Researcher: The target is a bacterial histidine kinase, possibly just one domain of it.

Its sequence: MTQQYLVGELSLILGELQAVATNEAAVRDIARLRQEAETTPPAALSHVMKRAVELTNRVCSDTLERGDVATFAREVTICAELRELGVCAGLLEEDQTSDETGLS

The starting minibinder: MSEKARELEERLKEKKKEFKEHFKDAYKEYREKVKELRENNGEYPEYPGYKGRKELREGYFEKFDGGIEEFEELKEELREAIEEE

Predicted complex (target, then binder):
């Protein structure tokens, strides 16, 4: 997997999350992280990926807490895609448990 | 707040837990399927590609739609119970 392809896929996934999220602060945080990913050197991409997962988990948790389950369902599928990208790129542990889906 | 509203809030909390468990299971099934496709047909991200995976995961998660409608009905009942007070 090339770095350019990885950054492109990460940007697409975060763009999907940005379009689905209804919290303005979350939308701004997602946009900032997308920009950071596009300028991050290869050695720091694992840090950006972990932050992306943490941000996505927080977005999902907040959405469910608000009771917006339709949006939550869409966000969870994006989280699954993000984690699979990270695992395939060797930036995340294949995992862990289902508890780390942002659902706990 | 009324006793009715309190009961509806508790039912909503229980439904949230059911959503979490359902999507945790759907997530595991989706990951297993994507891993299988990658091993059989090519490496992520080339096959099935982001757009192909998006369509695939939507199929695994869509069968919970009836639960979403039920949850929305409970939210409306709660809203109405609060407004009646």
């Amino acid at each position: 997997m090339t770095q350019q392809y990885l950054v492109g896929e990460l940007s697409l996934i975060l763009g999907e999350l940005q379009a689905v999220a209804t919290n303005e602060a979350a939308v701004r945080d997602i946009a900032r992280l997308r920009q950071e990913a596009e300028t991050t050197p290869p050695a720091a991409l694992s840090h950006v990926m972990k932050r992306a997962v943490e941000l996505t988990n927080r977005v999902c948790s907040d959405t469910l807490e608000r009771g917006d389950v339709a949006t939550f369902a869409r966000e969870v599928t994006i989280c699954a895609e993000l984690r699979e990208l990270g695992v395939c790129a060797g930036l995340l542990e294949e995992d862990q448990t289902s508890d780390e889906t942002g659902l706990s | 707040m009324s006793e009715k509203a309190r009961e509806l809030e508790e039912r909503l909390k229980e439904k949230k837990k059911e959503f979490k468990e359902h999507f945790k299971d759907a997530y595991k099934e989706y990951r297993e399927k994507v891993k299988e496709l990658r091993e059989n047909n090519g490496e992520y991200p080339e096959y099935p590609g982001y757009k192909g995976r998006k369509e695939l995961r939507e199929g695994y998660f869509e069968k919970f739609d009836g639960g979403i409608e039920e949850f929305e009905e409970l939210k409306e009942e709660l809203r109405e119970a609060i407004e009646e007070e």

Where does the binder sit?

Modeller: Two binder helices and their connecting loop lie across a mostly helical site. It includes a nonpolar stretch around target L64, V69, F72 and V76, and an acidic one with E9, E16, E81 and E84. The structures are predictions, and every verdict on binding is computed from them, not measured.

Researcher: The first round combines K16R, Y44A, Y50A and K54R. What happens?

Modeller: It scores below the start, which remains the working design. Binder Y44 loses target E81, E84, L85 and C88, while Y50 loses L12, I13, E16 and E81. Binder R54 drops the lysine's salt bridge to target E16, and R16 a hydrogen bond to E65. Removing two rings plausibly hurts, but the four changes share the result.

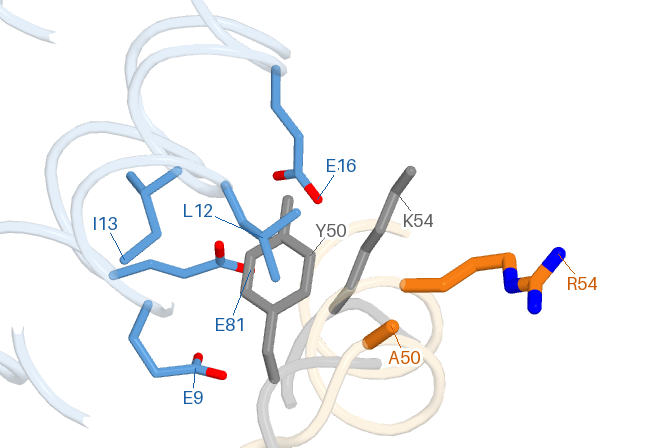
Y50A and K54R beside target I13, E16 and E81, with old side chains gray, new ones orange and target residues blue. In every panel, a dashed line is a polar contact in that particular model; a bond that most other predictions lack is treated as absent in the text.

Researcher: And K16R alone, in the first helix?

Modeller: The modelled interaction gets weaker. Arginine still touches target L64 but lacks the lysine's hydrogen bond to the target backbone at E65. Its broader tip may suit that spot less well, despite the same charge.

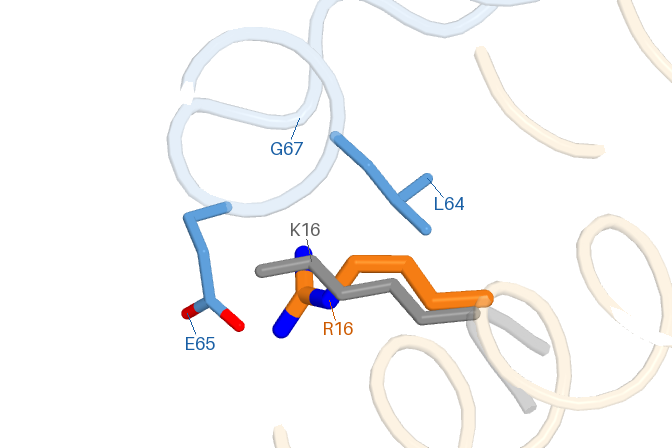
K16R with target L64, E65 and G67.

Researcher: What about F61L, in the second helix?

Modeller: The prediction is essentially level, so F61 stays. Leucine adds target A73 and R74 to the ring's contact with T77, but binder F23 loses target F72 and A73. Gains and losses may cancel.

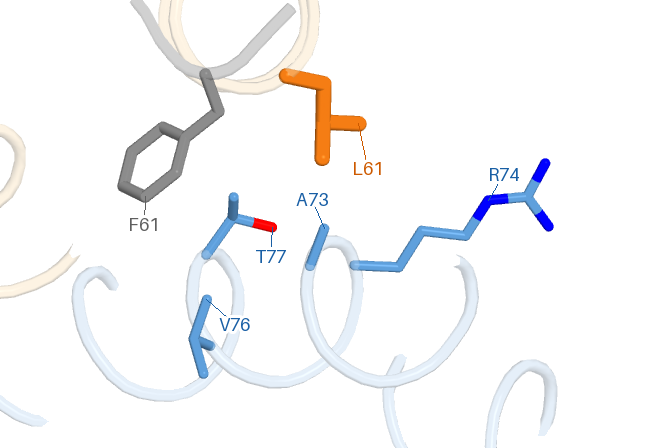
F61L near target A73, R74 and T77.

Researcher: How does E32K fare, in the first helix?

Modeller: The calculation favors it, and it joins the working design. Neither side chain steadily touches the target, so direct contacts offer no explanation. Swapping a negative charge for a positive one might suit this acidic target at longer range.

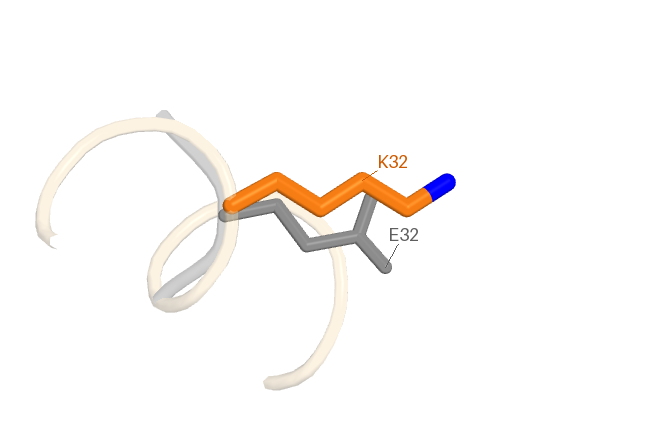
E32K, with no target residue near enough to draw.

Researcher: Next come F19Y, K20A, K24R and V34I.

Modeller: Together they score far below the working design. Binder Y19 and I34 keep target V69 and E84, respectively, and R24 hydrogen-bonds to the target backbone at L103. Binder A20, however, only grazes target L64 and loses the lysine's hydrogen bond to the S104 backbone. That loss is a suspect, though no change is isolated.

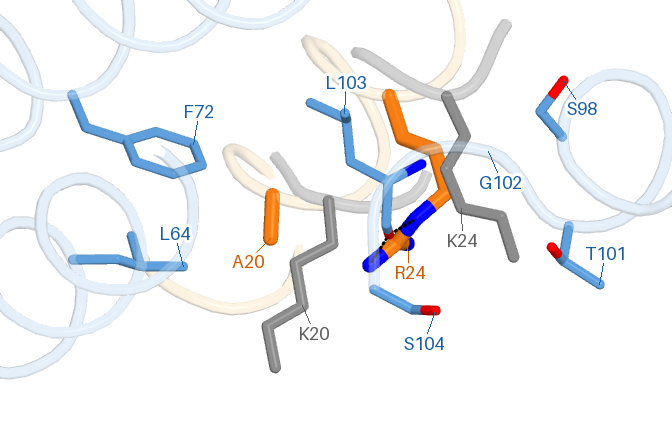
K24R and K20A near target L64, L103 and S104.

Researcher: What does F71Y do, in the second helix?

Modeller: It is computed to be unfavorable. Phenylalanine lies against target G67 and V69, whereas tyrosine keeps only V69. The added hydroxyl gains no hydrogen bond to the target and may be awkward there.

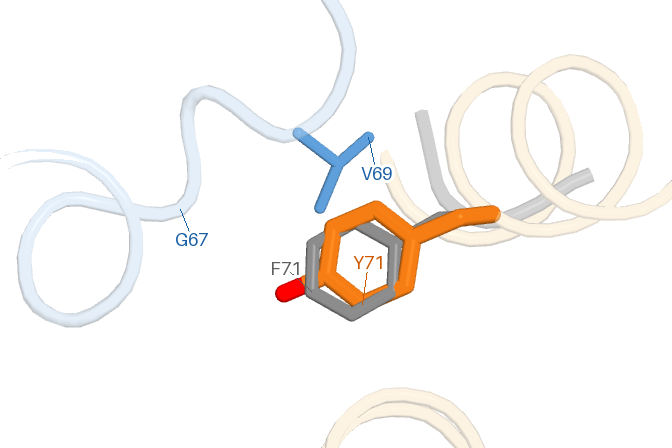
F71Y beside target G67 and V69.

Researcher: And F61M?

Modeller: This is expected to be a weaker binder. Methionine keeps target T77 and adds A73, but the binder shifts, and its Y30 loses a hydrogen bond to target E81. A local gain may be outweighed by disturbance elsewhere.

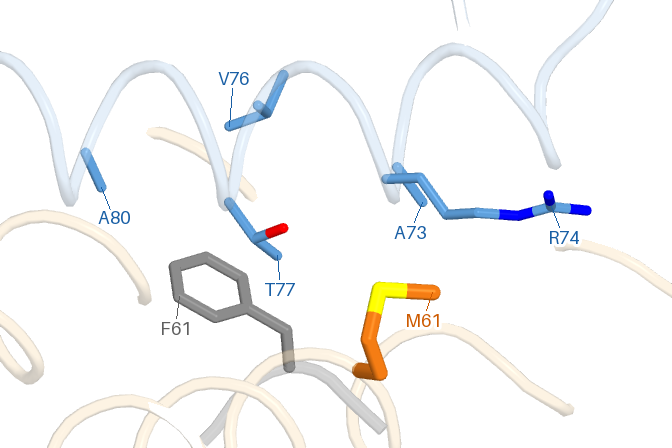
F61M near target A73 and T77.

Researcher: Now take F23V, G49M, Y60V and F61M together.

Modeller: The modelled interaction gets stronger, and all four are carried forward. The binder settles into a shifted position. Its V23 keeps target F72 and V76, trading A73 for T101 and L103. Binder V60 reaches target T77, where tyrosine had no steady contact, M61 moves to A73 and R74, and M49 brushes I13. Smaller side chains may let the helices seat better. No single change earns the credit, but F61M was disfavored alone, so its neighbours seem to matter.

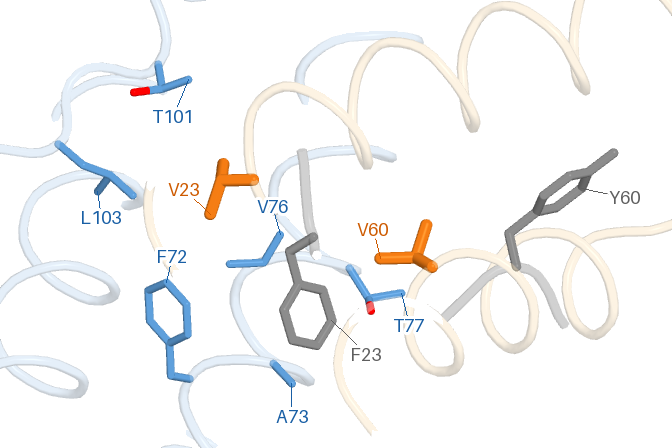
F23V and Y60V with target F72, V76, T77, T101 and L103.

Researcher: What comes of K24E, E46L, Y47M and F71Y?

Modeller: The calculation strongly disfavors them. In the loop, binder L46 gains a firmer contact with target Y5, while M47 loses a faint one. Binder E24 still meets target T101 and Y71 keeps G67 and V69, but Y27 loses C79 and T101. Added negative charge may contribute, as may F71Y, already unfavorable alone.

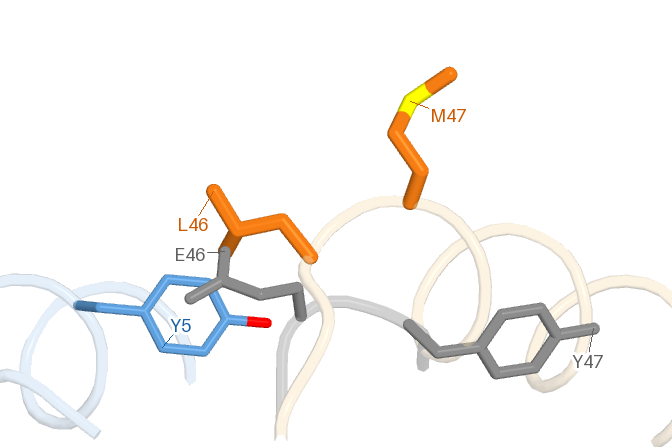
E46L and Y47M near target Y5.

Researcher: How about Y44A alone, in the loop?

Modeller: It is expected to be a much weaker binder. The tyrosine rests against target C88, which alanine cannot reach. Further away, binder Y27 loses target C79 and T101, and R31 stops lying against E84. The ring may brace the loop and so help position the first helix.

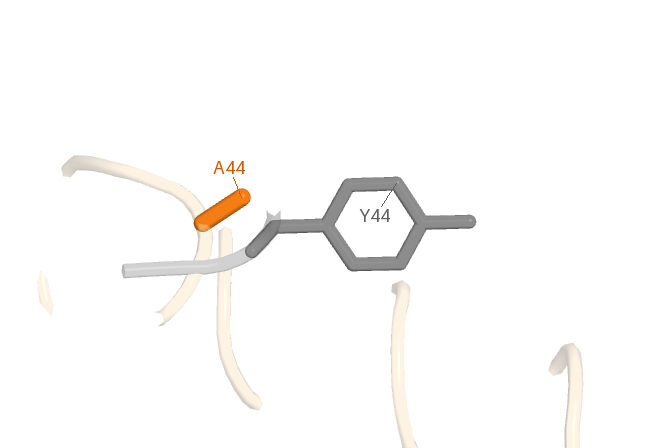
Y44A, with the old binder overlaid on the new pose and no target residue close enough to draw.

Researcher: And Y30I, in the first helix?

Modeller: That scores below the working design. Tyrosine touches target A80, E81 and E84, and isoleucine keeps only A80. Its branched shape may fit poorly here.

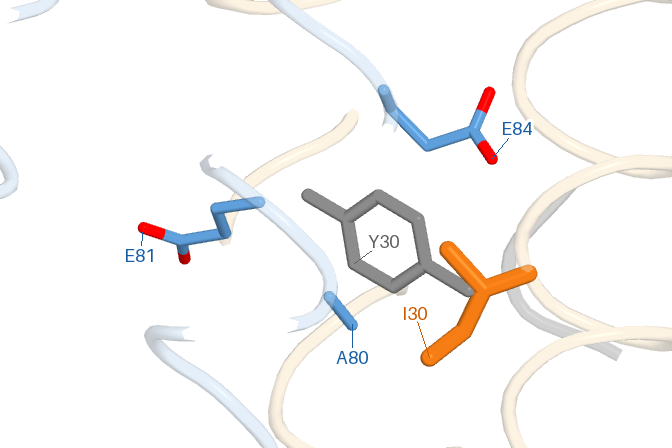
Y30I facing target A80, E81 and E84.

Researcher: What about R31V, E46D, V60I and F64R?

Modeller: The set is computed to be highly unfavorable, with no reliable placement of the binder, so new contacts cannot be read. Valine cannot form binder R31's salt bridges to target E84 and E94, and F64R puts a charge where a ring met target A73 and V76. Either could be costly, and the other two changes are not cleared.

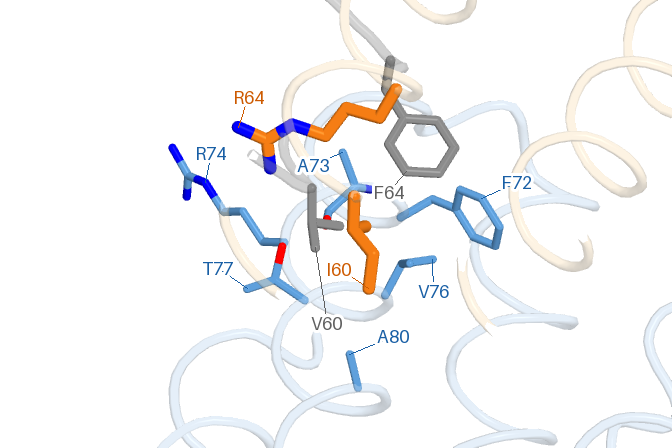
F64R and V60I near target A73, V76 and T77.

Researcher: Does K35Q, in the first helix, make a difference?

Modeller: The score hardly moves, and K35 stays. Its salt bridge to target E94 dwindles to a faint contact with glutamine, suggesting that this charge pair contributes little.

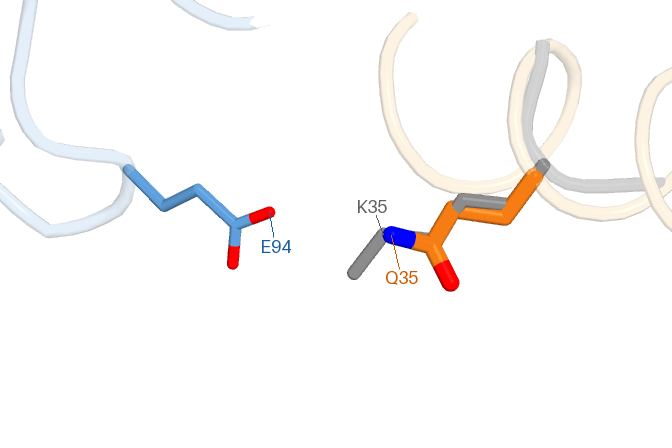
K35Q beside target E94.

Researcher: What does F19E give, in the same helix?

Modeller: The modelled interaction gets far weaker, and the binder's position becomes uncertain. Phenylalanine nestles among target L64, V69 and F72. Glutamate removes that nonpolar surface and would probably be costly to bury there.

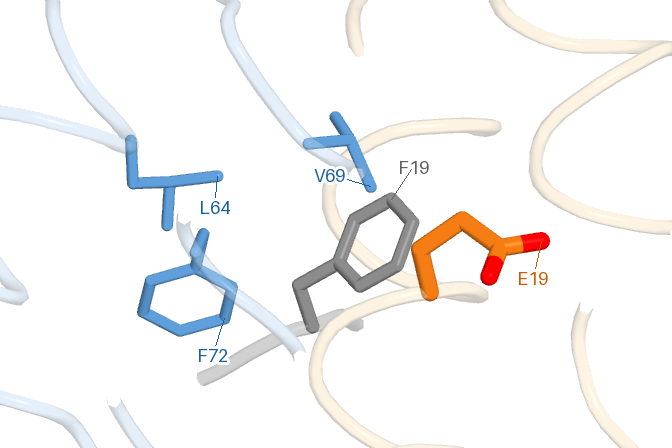
F19E with target L64, V69 and F72.

Researcher: And R31Y?

Modeller: It is heavily disfavored by the calculation. Arginine lies along target E84 and E94 and forms salt bridges with both, whereas tyrosine touches only T97. A neutral ring seems a poor substitute between two acids.

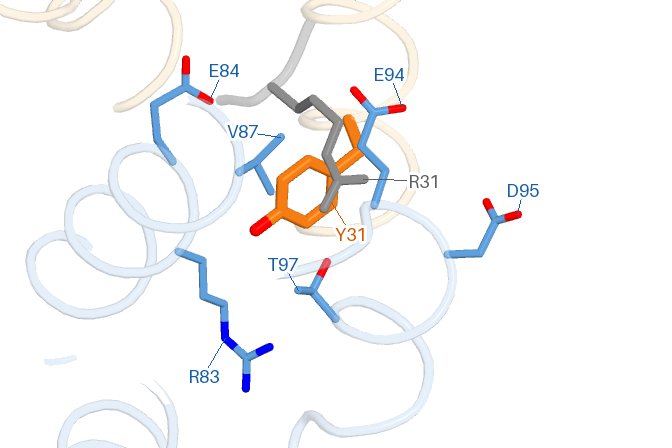
R31Y near target E84, E94 and T97.

Researcher: How does Y30A turn out?

Modeller: It scores above the working design and is kept. Alanine only skims target A80 and E84, giving up most of the tyrosine's contact, but binder M49 gains target E84 and R31 gains a hydrogen bond to the E94 backbone. Perhaps alanine makes room for its neighbours and supports the helix in a way branched isoleucine does not.

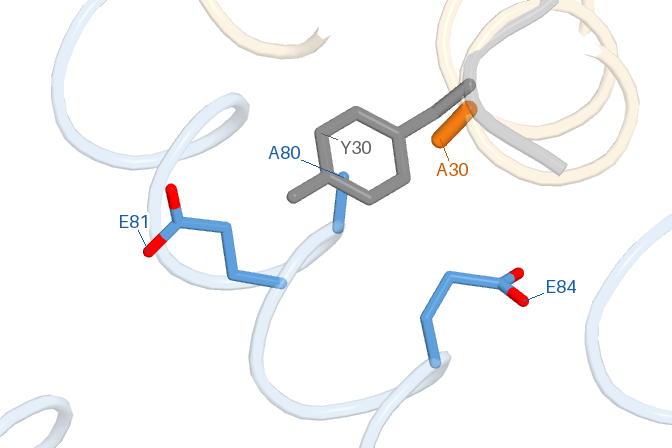
Y30A facing target A80, E81 and E84.

Researcher: What about R31F?

Modeller: It is computed to be unfavorable, so arginine stays. Phenylalanine touches target V87 and E94 but forfeits the salt bridge to E84 and hydrogen bonds to T97 and the E94 backbone. As with tyrosine, nonpolar contact apparently cannot replace arginine's polar bonds.

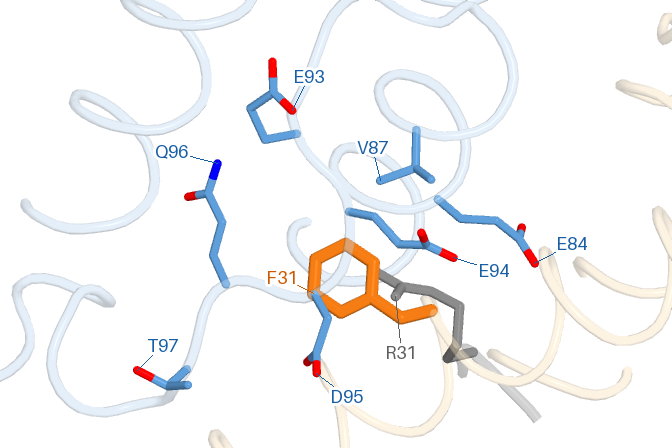
R31F near target E84, V87, E94 and T97.

Researcher: Which design comes out best overall?

Modeller: The one carrying F23V, Y30A, E32K, G49M, Y60V and F61M. It scores far above the start, with a confidently predicted interface.

Its sequence: MSEKARELEERLKEKKKEFKEHVKDAYKEARKKVKELRENNGEYPEYPMYKGRKELREGVMEKFDGGIEEFEELKEELREAIEEE

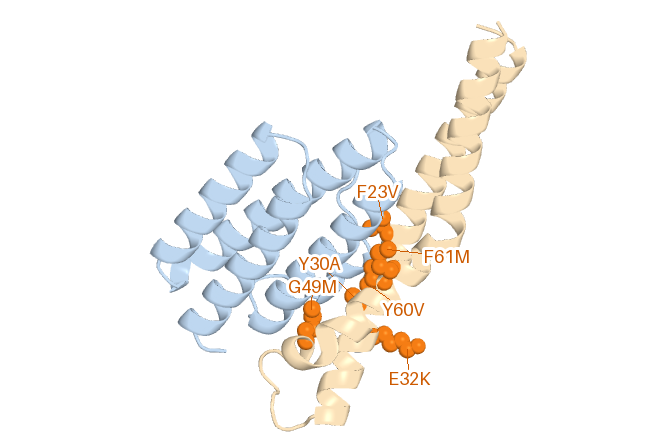
The final complex, target pale blue and binder pale orange, with side chains that differ from the start as orange spheres.

Researcher: So what does this target want from a binder?

Modeller: The predictions favor nonpolar side chains over its nonpolar stretch: binder F19 against target L64, V69 and F72, F64 against A73 and V76, and F71 against G67 and V69. Binder V23, V60 and M61 line the same face, though they are supported only as a set with M49, and Y27 spans target V76 to R83.

The acidic stretch is met by arginines: binder R31 at target E84, R53 at E9 and E81, and R57 at E16 and E81, although only R31 is tested by substitution. Binder K16, K20 and K75 hydrogen-bond to the target's backbone. The calculation also prefers alanine at binder position 30, lysine at 32 and tyrosine at 44, even though that tyrosine has no steady target contact in the final model.

On the binder, the predictions argue against an acid at 19, a ring at 31, isoleucine at 30, alanine at 44, and even the conservative K16R and F71Y.